User: The target is the sulfur carrier protein ThiS from Halobacteria.

Target sequence: MATIKLPAVLVGGSATSEVDVAGDTVRELFENHADEHGPELKDSVLEDGEIKEFINVYVEGTPVESVTAEVPEDAQVRVIPAASGGR

Starting minibinder sequence: MSPEIRAELEEMIEFLAENMLRNLVEAGDIENLEEKLEELKRELRKYAKALHKFYKGKVEDDDLKELLRMAEKYFNIYKEIAKRELEEIRNQ

The predicted pose of the binder on its target:
């Protein structure tokens, strides 16, 4: 299980939340989150199965470039809007 | 901005500051350190501006000054930590 820290702006909430989700890759985490909690986060982060340019995903403090990035057990995953995205 | 949104933005800015400066220490790159630090500071300020823009509708125009103060605050905290850690590595 990994813990995803979610900004309110991406999930339509009023405060930051944390959610435990199963998955071995970034793609699996967002897909499994969508299966359990609805499509809103996945649709905010991914476009055509790839991470959007204006979204940064961090796994254990390291930015990832691809949805295929591995997610260790008990990893902290953060989603943060990006200043420059993939520029 | 609401207290909840302020806390969320501050936490993001602190995370970004801590993260960039920890990565600097882990890379061990001390060549042109002061120049690299100024580059990272500019990057954090760009992040603060982007966050302000992204939170349109939840923050006001005047909140940008506070986000830039947060960026300055946390950058300086983690810069001093990073400089101490790099000096300790250098002295081993």
């Amino acid at each position: 299980m990994a813990t995803i820290k979610l900004p309110a702006v991406l999930v339509g909430g009023s405060a930051t939340s944390e959610v435990d989700v199963a998955g071995d890759t970034v793609r699996e985490l967002f897909e499994n989150h969508a299966d359990e909690h609805g499509p809103e986060l996945k649709d905010s982060v991914l476009e055509d199965g790839e991470i959007k340019e204006f979204i940064n995903v961090y796994v254990e403090g390291t930015p990832v470039e691809s949805v295929t990035a591995e997610v260790p057990e008990d990893a902290q995953v953060r989603v943060i809007p990006a200043a420059s995205g993939g520029r | 901005m609401s207290p909840e949104i302020r806390a969320e933005l501050e936490e993001m800015i602190e995370f970004l500051a801590e993260n960039m400066l920890r990565n600097l220490v882990e890379a061990g790159d001390i060549e042109n350190l002061e120049e690299k630090l100024e580059e990272l500071k500019r990057e954090l300020r760009k992040y603060a501006k982007a966050l302000h823009k992204f939170y349109k509708g939840k923050v006001e125009d005047d909140d940008l000054k506070e986000l830039l103060r947060m960026a300055e605050k946390y950058f300086n905290i983690y810069k001093e930590i990073a400089k101490r850690e790099l000096e300790e590595i250098r002295n081993q």

All structures and binding effects discussed here are predicted by computation rather than measured in a laboratory.

Binder M12, in helix 1, rests against target P7 and P81. In which direction does M12I shift affinity?

Reply: Upward; predicted affinity rises. I12 sits against target I80 instead of the two prolines, so a shorter, branched hydrophobic side chain may fit this strand better. M12I joins the baseline, the design on which each new variant is built.

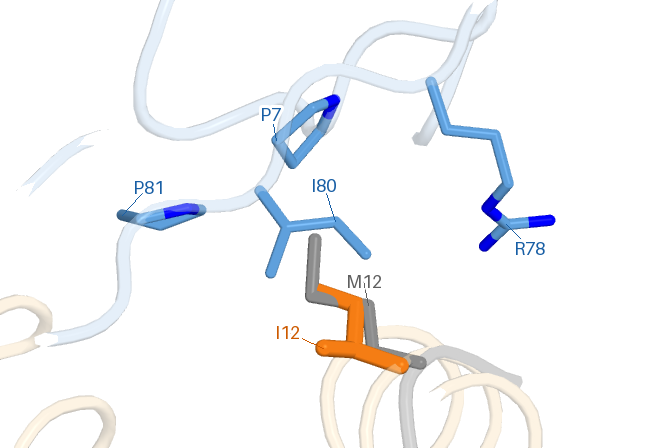
M12I is shown with the old side chain in gray, the new one in orange, and target P7, R78, I80 and P81 in blue. Each close-up shows one of several predicted models, with close polar atoms joined by dashes; the text follows the consensus of the predictions, so the two can differ.

User: Binder N76, in helix 3, has no consistent contact with the target. Would N76D compromise the binder's hold?

Reply: Yes, it is predicted to do so severely, and no reliable bound arrangement emerges. Interface contacts don't explain this, though the added negative charge might disturb the binder's own fold. The baseline keeps N76.

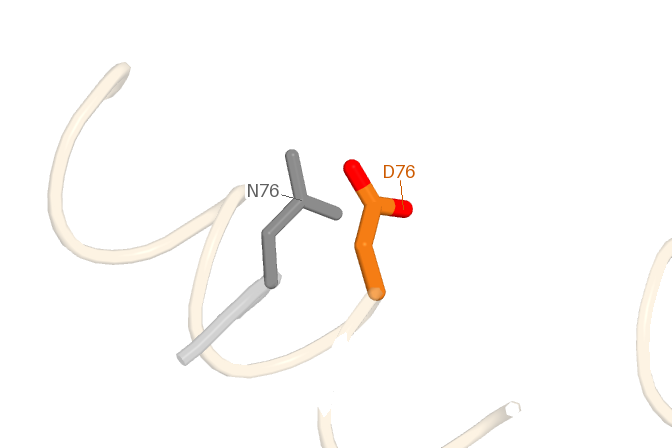
N76D is shown with no target residue near enough to draw.

User: Binder K58 lies in a loop and touches target V9. Does binding survive K58M intact?

Reply: Yes, and it is predicted to improve. M58 touches the same V9. Methionine offers a long side chain without lysine's charge, which probably suits a nonpolar neighbour better. K58M is carried forward.

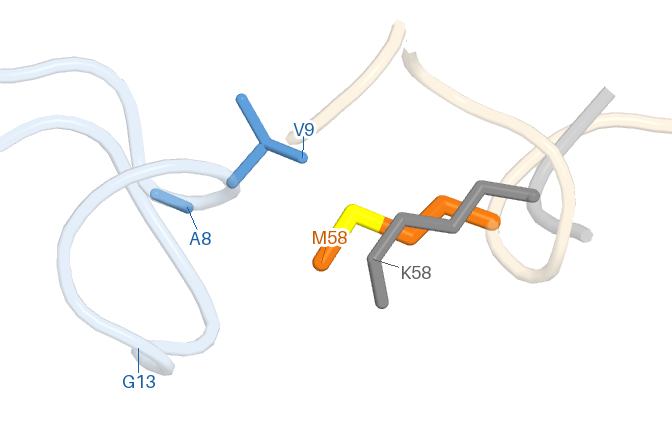
K58M appears beside target A8, V9 and G13.

User: Binder F54, in helix 2, lies against target V9, L10 and P81. Does F54A favour or disfavour binding?

Reply: It disfavours binding in the prediction. A54 reaches only P81, and binder L51 loses its own contact with that proline. A methyl group is probably too small to span the hydrophobic patch that the ring covers. F54 stays.

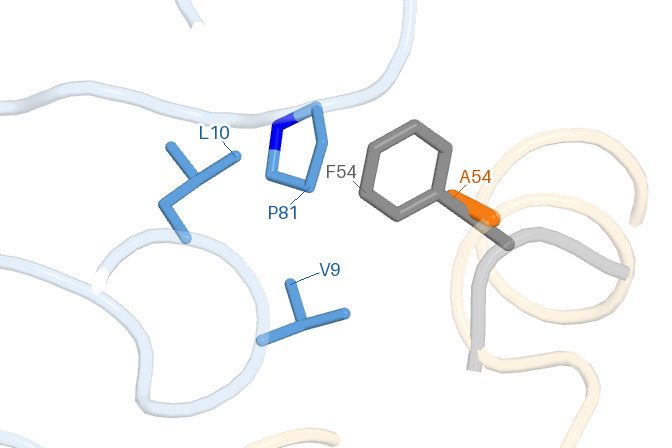
F54A is shown with target V9, L10 and P81.

User: Binder E11, in helix 1, forms salt bridges with target K5 and R78. How does E11D compare with the baseline?

Reply: It is predicted to outperform the baseline. D11 keeps both salt bridges, so the contacts alone don't explain the gain. The shorter side chain may give up less freedom when it pairs with these positive charges. E11D is adopted.

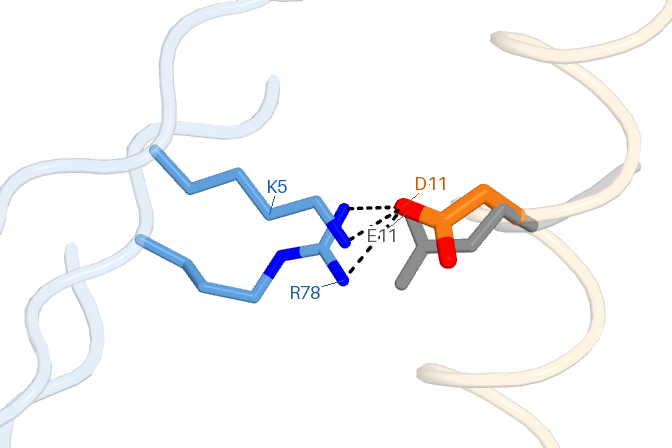
E11D appears with target K5 and R78.

User: Binder K46, in helix 2, only grazes target G86. Predict which way K46E moves affinity.

Reply: Neither way; predicted affinity is about unchanged. E46 makes no lasting target contact, and a position so peripheral can presumably absorb a charge reversal. The baseline keeps K46.

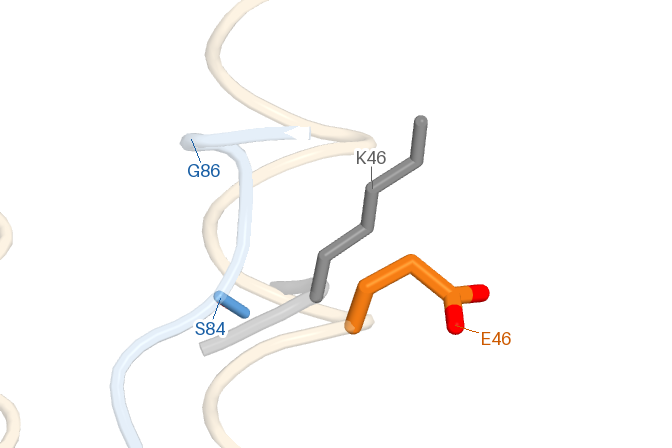
K46E is shown near target S84 and G86.

User: In the present baseline, binder F54 touches target A82 as well as V9, L10 and P81. Would F54A loosen the hold in this setting?

Reply: Yes, the hold is expected to weaken. A54 keeps only P81. The D11 now in the baseline apparently cannot make up for the hydrophobic surface left uncovered, and the mutation is set aside.

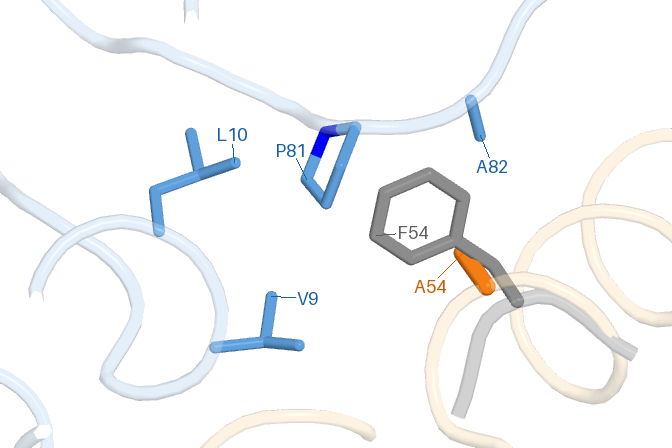
F54A appears with target V9, L10, P81 and A82.

User: Binder Y55, in helix 2, leans on target V9. Does binding come through Y55Q intact?

Reply: No, predicted binding weakens sharply, and the variant cannot be placed on the target with confidence. Glutamine is flexible and polar, and may lack the broad ring surface needed to cover V9 or brace nearby binder residues. Y55 stays.

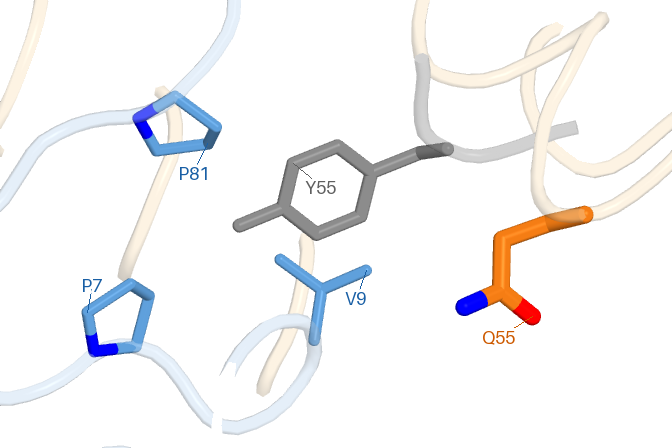
The Y55Q variant is laid onto the earlier design's pose, with target P7, V9 and P81.

User: Binder E8, in helix 1, nestles against target P7 and A8. It hydrogen-bonds to the backbone of target A8 and T16, and to the T16 side chain. Comment on whether E8N favours binding.

Reply: It strongly disfavours binding, according to the prediction. The bound arrangement is too uncertain to assign new contacts. Asparagine is shorter and neutral, so it probably cannot reproduce the hydrogen bonds that glutamate's carboxylate accepts. The baseline retains E8.

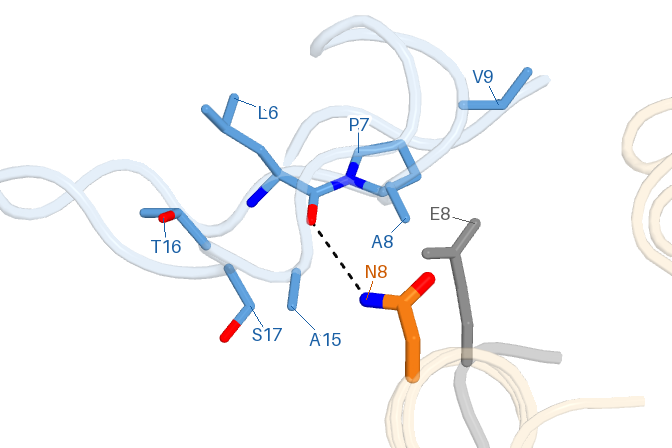
E8N is shown among target residues including P7, A8, A15 and T16.

User: Returning to binder F54, which covers target V9, L10, P81 and A82, evaluate F54L against the baseline.

Reply: It is predicted to underperform by a wide margin. L54 touches only P81. Hydrophobic character alone seems insufficient here, as branched leucine lacks the reach and flat face of the ring. The baseline is unchanged.

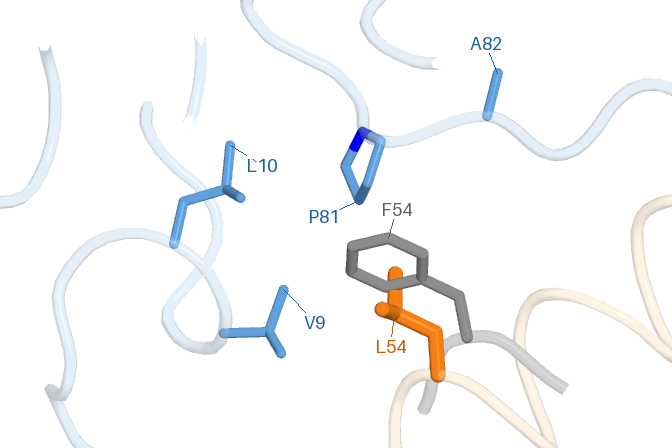
F54L appears beside target V9, L10, P81 and A82.

User: F54R puts a long, charged side chain in place of that same ring. Which way does affinity shift?

Reply: Downward; affinity is expected to drop. R54 lies against P81 and the target's own F54, and hydrogen-bonds to the backbone of target F54 and A82. Binder F15, Y47 and A50 also gain contacts with target G61, P81 and A83, respectively. These additions apparently fail to repay the lost packing on V9 and L10, so the variant is not kept.

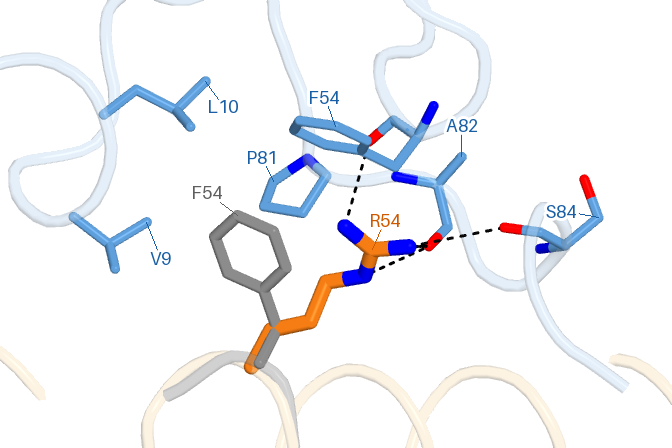
F54R is shown with target V9, L10, F54, P81, A82 and S84.

User: In helix 1, binder E4 touches target A15, while binder F15 rests on target Y58, R78 and I80. Would E4M and F15L together compromise the hold?

Reply: Yes, the predicted loss is large. M4 still touches A15, while L15 keeps Y58 and R78 but loses I80. Binder F54 also loses target A82, although binder R22 gains a hydrogen bond to the target G61 backbone and binder A50 meets target A83. Poorer coverage of the target's strands by leucine is a plausible cause, but the two mutations cannot be judged separately. Neither is kept.

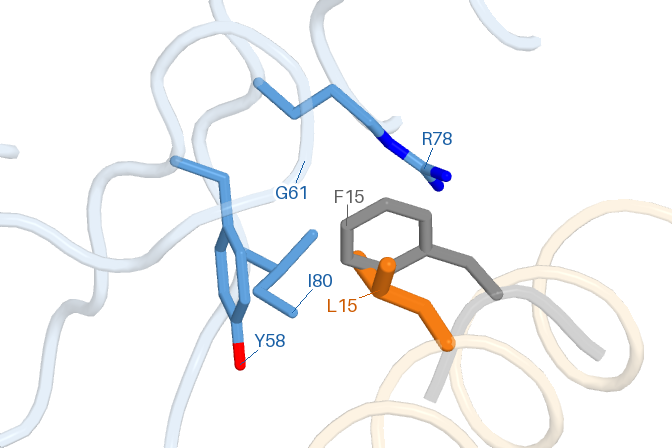
F15L appears with target Y58, G61, R78 and I80.

User: Does binding survive F54M, which replaces the binder's ring over target V9, L10, P81 and A82 with a flexible nonpolar chain?

Reply: No, modelled binding weakens. M54 contacts only P81, while binder R22 picks up a hydrogen bond to the target G61 backbone. Like alanine, leucine and arginine, methionine leaves V9 and L10 behind, which suggests that the ring's shape matters. F54 remains.

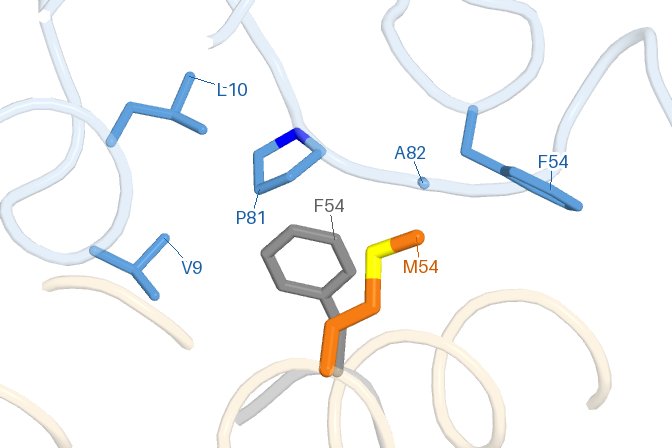
F54M is shown near target V9, L10, F54, P81 and A82.

User: Binder Y47, in helix 2, contacts target I80, A82 and A83 and hydrogen-bonds to the P81 backbone. Is Y47H favourable or unfavourable for binding?

Reply: Neither, by prediction. H47 lies against target A83 and S84 and hydrogen-bonds to the S84 backbone. The smaller polar ring seems to trade tyrosine's contacts for comparable ones further along the target's loop. With no clear gain, the baseline keeps Y47.

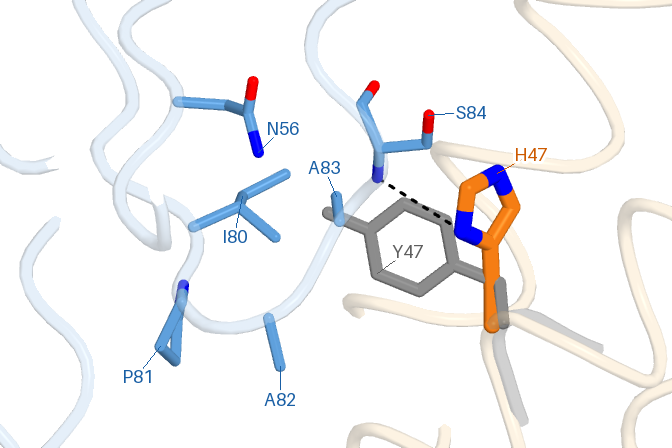
Y47H appears with target N56, I80, P81, A82, A83 and S84.

User: Binder L16, in helix 1, brushes target Y58 and I80, and binder K46 just reaches target G86. How does a variant with L16K and K46R measure up to the baseline?

Reply: It is expected to outperform it. K16 hydrogen-bonds to the backbone of target R87, while R46 has no persistent target contact. Binder Y47 gains packing against target P81, and binder F54 loses target A82. Lysine's reach to the end of the target chain may explain the gain, but neither mutation is tested alone, so neither can take the credit. Both enter the baseline.

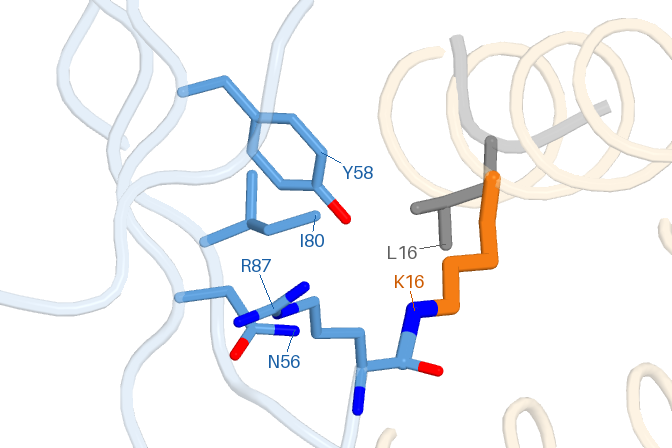
L16K is shown with target N56, Y58, I80 and R87.

User: Binder E38, in helix 2, makes no regular contact with the target. In which direction does E38D move affinity?

Reply: In neither; computed affinity stays about level. D38 also stays off the interface, which probably explains why shortening this acid matters little. Binder N19 gains a contact with target Y58, without evident benefit. E38 stays.

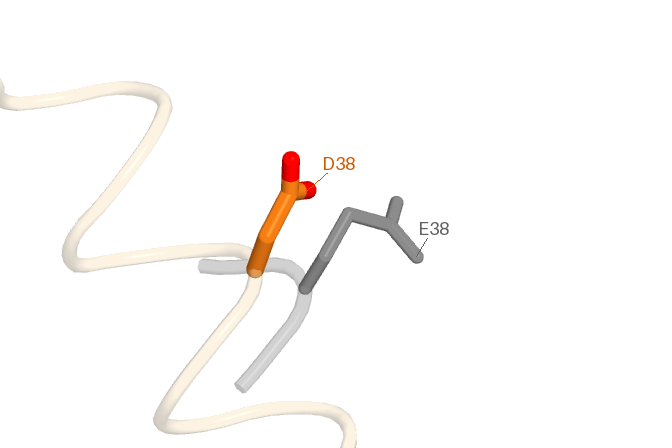
E38D appears with no target residue close enough to include.

User: With K16 and R46 in the baseline, binder F54 contacts target V9, L10 and P81. Would F54A compromise the hold here?

Reply: Yes, and the predicted weakening is large. A54 only skims V9 and P81 and loses L10, while binder F15 gains a contact with target G61. The uncovered hydrophobic patch is again the likely cause, though the contacts don't establish why the cost is greater in this background. F54 is retained.

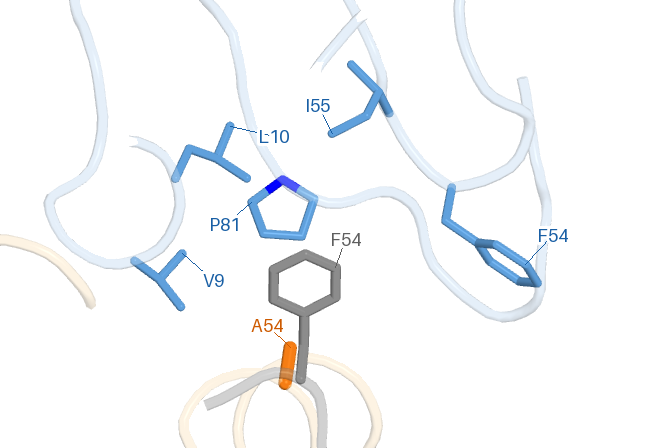
F54A is shown with target V9, L10, F54, I55 and P81.

User: Which design is best overall, and what does this target want from a binder?

Reply: The best design carries E11D, M12I, L16K, K46R and K58M. It is predicted to bind far better than the starting design, with a confidently modelled interface.

Final sequence: MSPEIRAELEDIIEFKAENMLRNLVEAGDIENLEEKLEELKRELRRYAKALHKFYKGMVEDDDLKELLRMAEKYFNIYKEIAKRELEEIRNQ

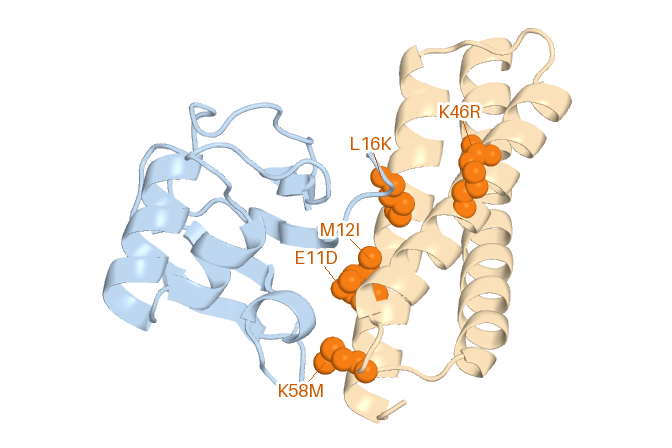
The whole final complex shows the target in pale blue, the binder in pale orange, and side chains that differ from the start as orange spheres.

The predictions favour aromatic and nonpolar cover for target V9, L10 and P81. Binder F54 spans that patch, with Y55 and an uncharged M58 on V9 and L51 on P81. On the target's strands, they favour a compact, branched I12 against I80, beside binder F15 across Y58, R78 and I80.

Around this core, they favour polar side chains of the appropriate length: glutamate at binder position 8 for hydrogen bonds to target A8 and T16, and aspartate at 11 for salt bridges to target K5 and R78. Position 47 accepts tyrosine or histidine, each bonding to the target backbone. Binder K16 reaches target R87, though its benefit is seen only together with K46R.

The predictions argue against replacing binder F54 with smaller, aliphatic or charged residues, even when new contacts appear, and against E8N, Y55Q and the pairing of E4M with F15L. Mutations away from the core, such as K46E and E38D, can be tolerated, but N76D shows that a position without target contacts is not necessarily free to change.